# Mutating a nanobody against an archaeal helix-turn-helix protein

The target is a helix-turn-helix type 11 domain-containing protein from unclassified Candidatus Bathyarchaeota, possibly a single domain of it.

Target sequence: MSTAKLKKDVLKHLQAKPLSLAELAVVMGLKEKRVFRLLRSLFEGSEIAPLRGPDGARKYRTTTEEEKEAAKKAKEGDEEIDDDEDDEEDE

Starting nanobody sequence: QVQLQESGGGLVQAGGSLRLSCAASGSRGIFDIMGWYRQAPGKQRELVAHSYSFGITSYADSVKGRFTISRDNAKNTVYLQMNSLKPEDTAVYYCNAEQWSSNGGWYDYWGQGTQVTVSS

Folding the sequences together gives this model.
């Protein structure tokens, strides 16, 4: 069972609705520690974003195409800023 | 031990601008999420803006188009540029930082707050 396949399965479940770490672990039949690593990897790849429910519960959603595009620009800008940057994006 | 220190608050006329800063110390790396919350007297603390470490930002509807969040990862600092300020923006502004823990949870850190007062 490959990590890449498991990540696709995480995204498939989250496309239906936002879910918590515990909820994902139940529906996938995985230990929470394994699901945490999948979520962290997807977060670093800009494929998911955390959100808070009204009661403070931590859930996760898929990112939009606009969010993925913004994340690509931010990563490129960070590397250029390390070398030689004279422009700054304020948001 | 992580510490967050806000600065840049003060008194400003409506229509004016302020720039808040929040410097983080005691962390080993950059935070996964940094942001600003605010609390007016008699109201609940509300989200103003978030900045994710991978570059996505989000804003409360009440500040969209007027406030801009940015971060400087080298200085472990987050900024809030506040333009076109209104009296209803008057509040204590709190810096917040969040980090994934190794056990699947989130660490959550708060500054002590900086007062912003917008006079008409």

The site combines a target helix, carrying F36, L39, R40 and F43, with strands carrying A49, P50 and Y60 and a loop carrying R52 and R58. All three CDR loops of the nanobody reach this surface. Residues are numbered sequentially along each chain, without an antibody scheme.

The structures and binding changes described here all come from computation, and none is an experimental result. Each round mutates the parent sequence, meaning the best design so far, and is compared with it.

## The surface around target P50

Round 1 pairs I33K in CDR1 with Y52V in CDR2, and predicted binding is weaker. In the parent sequence, binder I33 rests on target P50, while binder Y52 lies against target F43 and P50 and hydrogen-bonds to the P50 backbone. The mutant cannot be placed reliably on the target. A charge beside a nonpolar patch or the shorter reach of valine could be responsible, and both mutations are dropped.

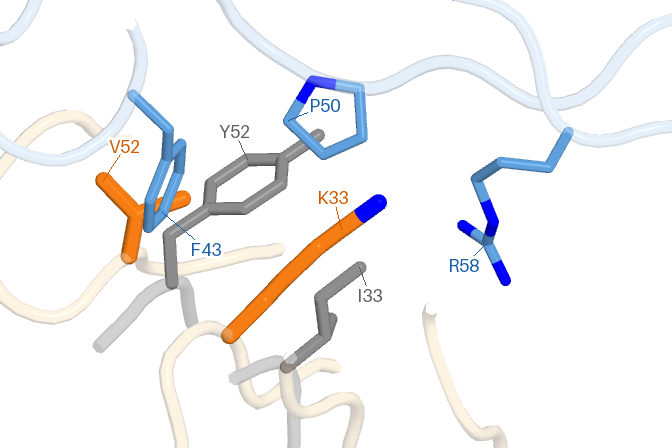
Y52V and I33K are shown near target F43, P50 and R58, with old side chains in gray, new ones in orange and target residues in blue. Dashes in these pictures mark polar contacts in a single prediction; the text goes by what most predictions agree on, which may be fewer bonds.

Round 2 tries W106Q in CDR3, which weakens predicted binding. The binder's tryptophan covers target P50 and hydrogen-bonds to target Y60. Glutamine can also form hydrogen bonds but lacks the broad ring, a plausible cost, although the mutant's position is too uncertain to confirm it. W106 stays.

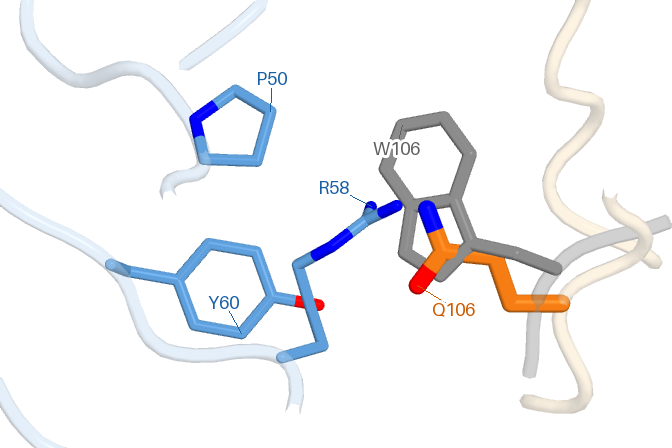
W106Q is shown with target P50, R58 and Y60.

With I33Q in round 3, predicted binding is weaker than for the parent sequence. A polar amide replaces the branched hydrocarbon that meets target P50, and no dependable bound structure emerges. The proline ring probably prefers a nonpolar partner, and the binder keeps I33.

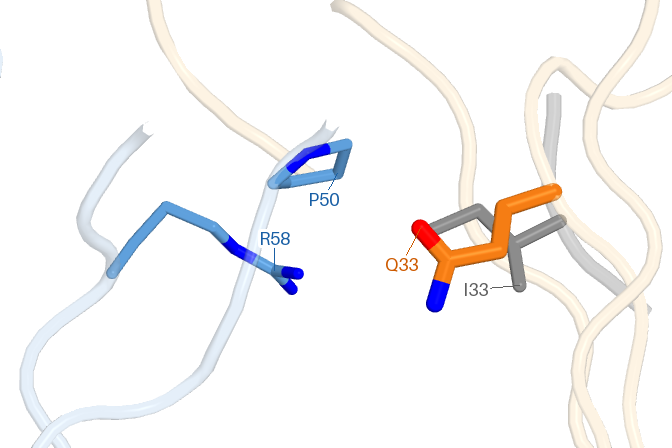
I33Q appears beside target P50 and R58.

Round 4 introduces Y52R, and predicted binding comes out weaker. The tyrosine ring against target F43 and P50 gives way to a flexible, charged side chain whose contacts cannot be assigned with confidence. Burying that charge on a nonpolar surface is likely costly. The starting design remains the parent sequence.

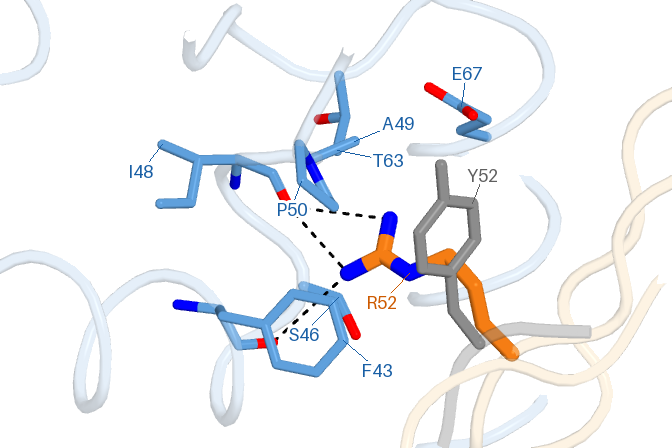
Y52R is drawn among target F43, S46, I48, A49, P50, T63 and E67.

Round 5 introduces Y52L, and predicted binding comes out stronger. Leucine gives up the hydrogen bond to the target P50 backbone, but stays against F43 and P50 and adds A49. Nearby in CDR2, binder F54 gains contact with target E44 and a backbone hydrogen bond to target S46, which binder I56 now also touches. A compact hydrophobic side chain seems to let the loop settle more closely. Y52L enters the parent sequence.

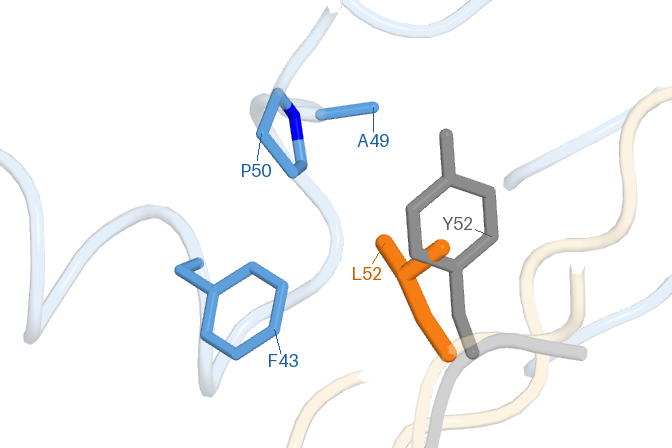
Y52L is shown against target F43, A49 and P50.

## The target helix and neighboring strand

Round 6 combines D32S in CDR1 with W100V in CDR3, making predicted binding much weaker. Binder D32 normally forms a salt bridge with target R40 and leans on F43, while binder W100 spans target F36, L39, R40, F43 and Y60. Serine has no charge and valine cannot cover the same area, so either could explain the loss. The mutant has no trustworthy placement and is discarded.

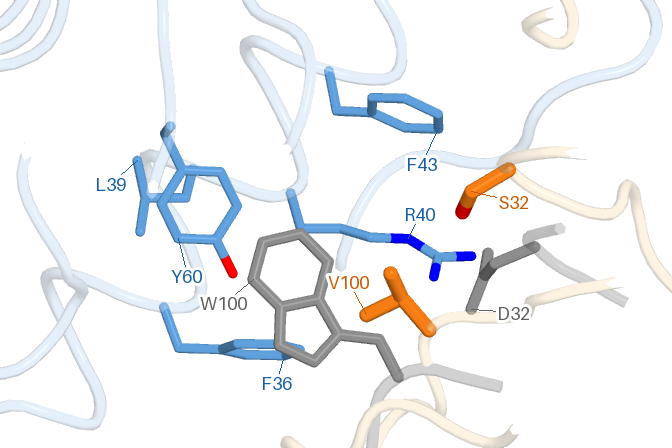
W100V and D32S appear with target F36, L39, R40, F43 and Y60.

For I33Y with T57P in round 7, predicted binding is much weaker. Binder I33 sits on target P50, whereas binder T57, in CDR2, only grazes target E67. How the mutant would sit is unresolved. Tyrosine may crowd the interface and proline may distort the binder's backbone, but this pairing cannot separate the effects. Neither is kept.

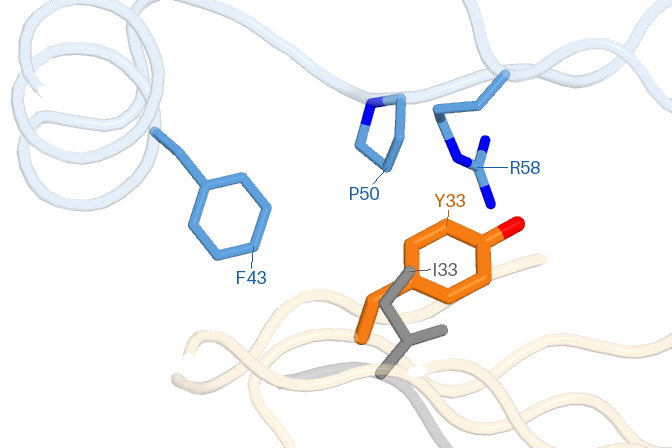
I33Y is drawn with target F43, P50 and R58.

## The arginine loop and adjacent nonpolar patch

Round 8 makes D108E in CDR3, leaving predicted binding essentially unchanged. Glutamate forms the same salt bridge with target R52 as aspartate does, suggesting that this flexible pairing absorbs the extra methylene group. The parent sequence is retained.

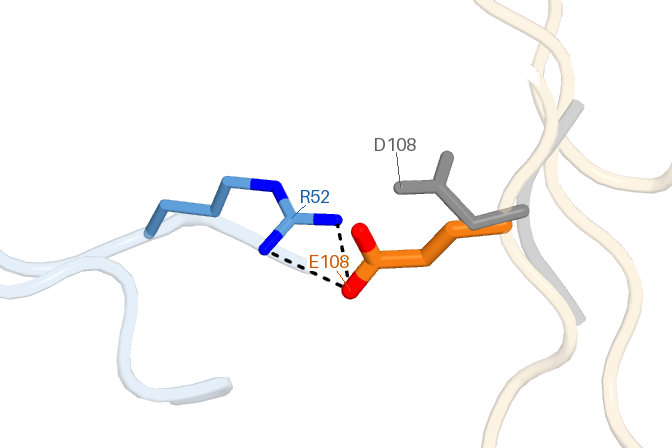
D108E is shown beside target R52.

Under L52E in round 9, predicted binding becomes much weaker. The binder's leucine fits against target F43, A49 and P50, and the glutamate mutant yields no reliable complex. Those nonpolar side chains offer a carboxylate little in exchange for the water it would shed. Together with Y52R, this suggests that the position dislikes charge of either sign. L52 stays.

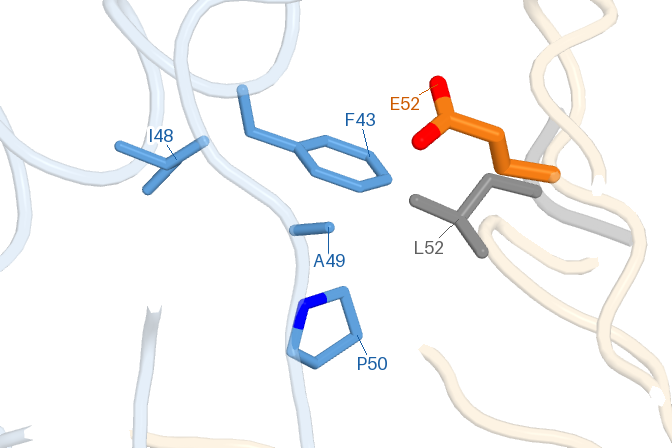
L52E appears with target F43, I48, A49 and P50.

Round 10 tests D108Y, and predicted binding is stronger. The salt bridge with target R52 disappears, and the binder's new tyrosine only brushes target R58. These contacts do not explain the gain, though they suggest that the salt bridge is dispensable. D108Y joins Y52L in the parent sequence.

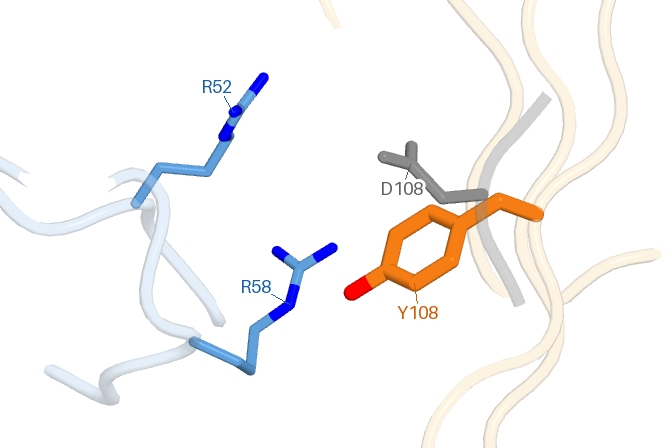
D108Y is drawn near target R52 and R58.

Round 11 changes CDR3 with E98K and G104N, giving much weaker predicted binding. Binder E98 forms a salt bridge with target R58, and binder G104 makes only glancing contact with target L21 and F36. Lysine could repel the arginine, while asparagine could restrict a loop that needs glycine's freedom. Without a credible bound structure or separate tests, the cause stays open. Both mutations are dropped.

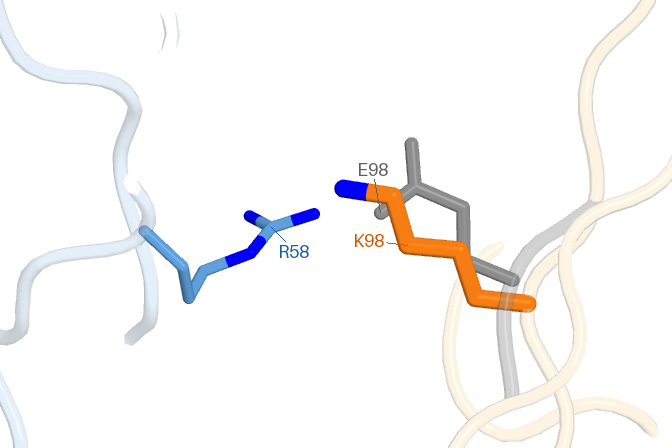
E98K is shown with target R58, with the mutant laid onto the earlier design's pose.

## The edges of CDR2 and CDR3

Round 12 shortens a CDR2 side chain with I56V, and predicted binding weakens. Isoleucine reaches target S46, T63 and E67, of which valine retains only E67. Binder F54 shifts its packing from target E44 to S46 and A71, and binder D32 loses its salt bridge with target R40. Removing one methyl group appears to disturb the fit well beyond its own position, and I56 is retained.

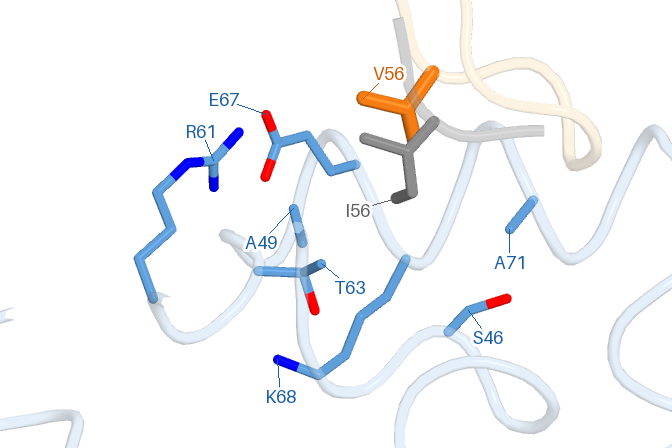
I56V is drawn among target S46, A49, R61, T63, E67, K68 and A71.

Round 13 brings S58I in CDR2 together with S101T in CDR3, and predicted binding is much stronger. Binder S58 has no lasting target contact, while isoleucine lightly touches target A49, R61 and E67. Binder position 101 skims target F36 both before and after. Farther away, binder framework residue Y37 gains target P54, binder Y108 gains target G53 and P54, and binder W106 leaves target P50. The benefit may come from a reseating against the target loop, but it cannot be assigned to either mutation alone. Both enter the parent sequence.

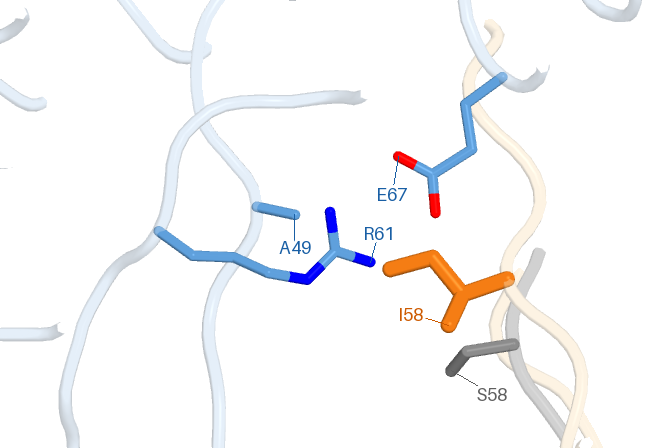
S58I appears beside target A49, R61 and E67.

## Around target R58, Y60 and R61

With E98Y in round 14, predicted binding is much weaker. The binder loses the carboxylate that pairs with target R58, and the mutant's orientation is uncertain. As in round 11, losing the negative charge is a plausible cause, though the larger side chain may also fit poorly. E98 stays.

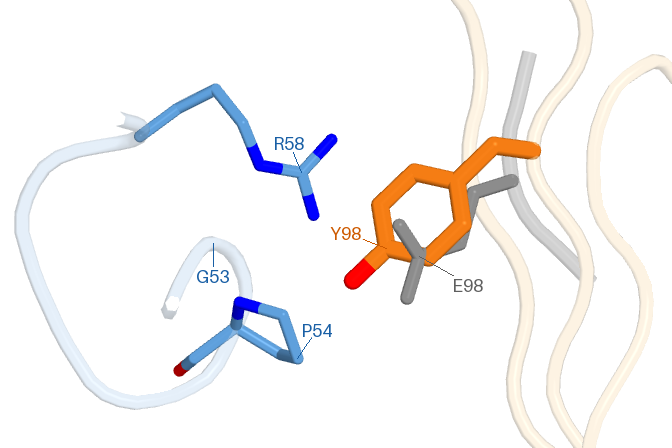
E98Y is shown with target G53, P54 and R58, with the mutant overlaid on the earlier design's pose.

Round 15 substitutes W106K, and predicted binding is far weaker. The binder's tryptophan lies along target R58 and hydrogen-bonds to Y60, whereas lysine scarcely reaches R58. Binder I33 picks up target F43, but binder W100 loses target L39 and binder Y108 loses target G53 and R58. Since glutamine also fares poorly here, the indole's combination of flat surface and hydrogen bonding probably matters. The mutation is discarded.

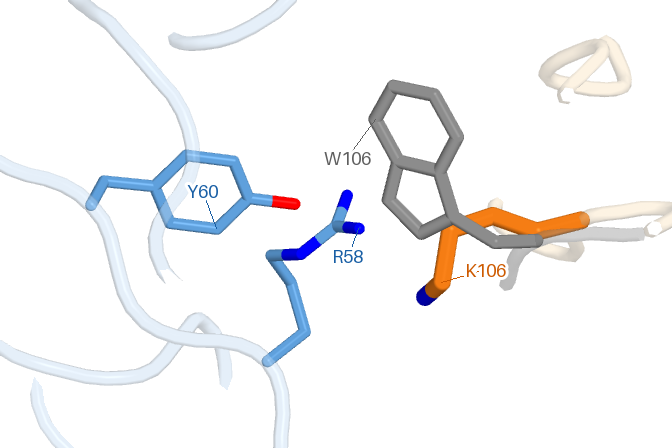
W106K is drawn with target R58 and Y60.

In round 16, I58N and S102F together make predicted binding much weaker. Asparagine loses the isoleucine's faint contacts with target A49, R61 and E67, while binder position 102, in CDR3, still only grazes target F36. Binder E98 regains a salt bridge with target R52 and binder W106 returns to target P50, but binder Y37 and Y108 lose their hold on the target's G53–P54 stretch. This largely reverses the shift in round 13, which points toward a role for binder I58 without isolating it. Neither mutation is kept.

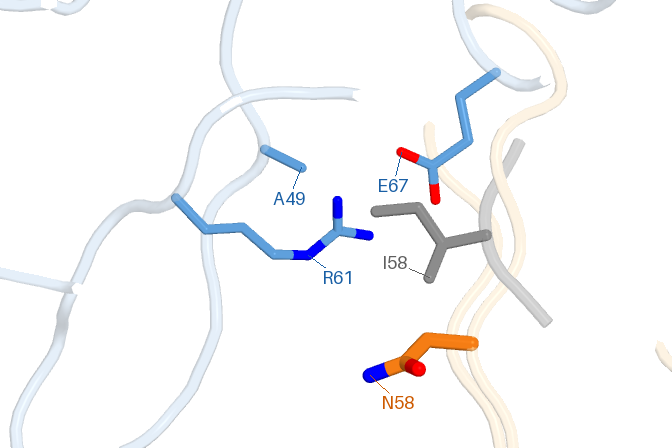
I58N appears near target A49, R61 and E67.

## The helix face and the interface rim

Round 17 applies D32I and W100F, for much weaker predicted binding. Isoleucine makes no persistent contact where aspartate engages target R40 and F43. Phenylalanine holds target F36 and F43 but lacks tryptophan's reach to L39, R40 and Y60. Binder W106 gains target F43, while binder L52 loses target A49 and binder Y108 loses target R58. Again the lost charge and smaller side chain cannot be separated, and the parent sequence stands.

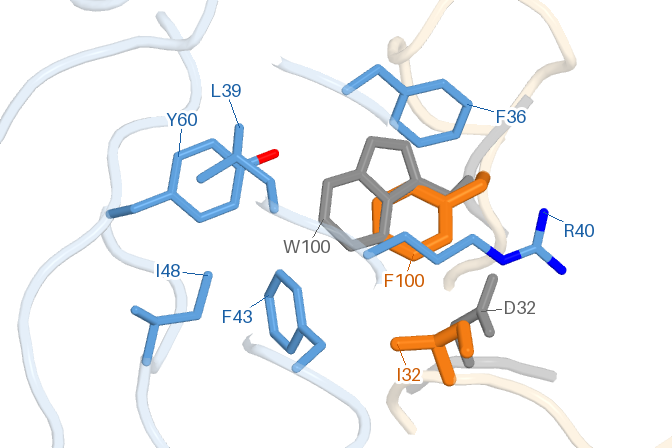
W100F and D32I are shown with target F36, L39, R40, F43, I48 and Y60.

Round 18 couples F54T with the reversion Y108D, and predicted binding is about the same. Threonine still meets target F43 and E44, without the backbone hydrogen bond to S46. Aspartate trades tyrosine's packing on target G53, P54 and R58 for a salt bridge with target R52. That arginine also gains a salt bridge with binder E98 and a hydrogen bond with binder Y37, which leaves target P54. On the helix, binder D32 loses its salt bridge with target R40 and nears the like-charged E44, and binder W100 loses target L39. Gains and losses may roughly cancel, and the parent sequence is unchanged.

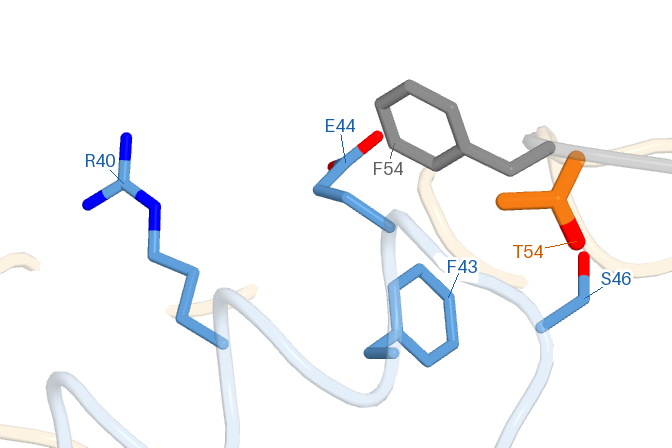
F54T is drawn beside target R40, F43, E44 and S46.

## The whole interface

The best design is the one from round 13, carrying Y52L, S58I, S101T and D108Y. Its predicted binding is much stronger than that of the starting nanobody, and its interface is modelled with confidence.

Final nanobody sequence: QVQLQESGGGLVQAGGSLRLSCAASGSRGIFDIMGWYRQAPGKQRELVAHSLSFGITIYADSVKGRFTISRDNAKNTVYLQMNSLKPEDTAVYYCNAEQWTSNGGWYYYWGQGTQVTVSS

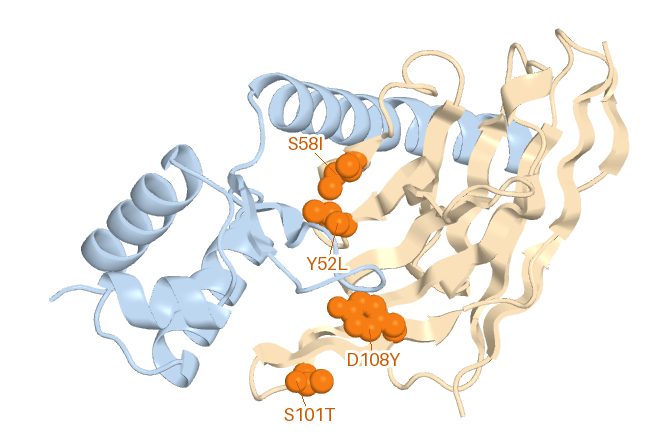
The final complex is shown with the target in pale blue, the binder in pale orange and side chains that differ from the start as orange spheres.

The predictions favor a nonpolar center over target F43, A49 and P50, built from binder I33 and L52. Beside it, binder I56 does better than valine, reaching target S46, T63, E67 and K68. They also favor tryptophan at binder 106, against target R58 and Y60, and glutamate at binder 98, paired with target R58. On the helix they favor keeping the broad ring of binder W100 and the salt bridge from binder D32 to target R40, although these positions are only ever changed together.

At the rim, the predictions favor binder I58 and T101 as a pair. Binder Y108 covers the target loop around P54, alongside framework residues Y37 and W110, while framework R45 forms a salt bridge with target D55. There is some latitude here, since binder T54 with D108 does about as well.

The changes to avoid are charge at binder 52, polar replacements at 33, loss of the acid at 98, and smaller side chains in place of I56 or the CDR3 tryptophans. A polar contact need not always be preserved: Y52L gives up a hydrogen bond and D108Y a salt bridge, and each strengthens predicted binding.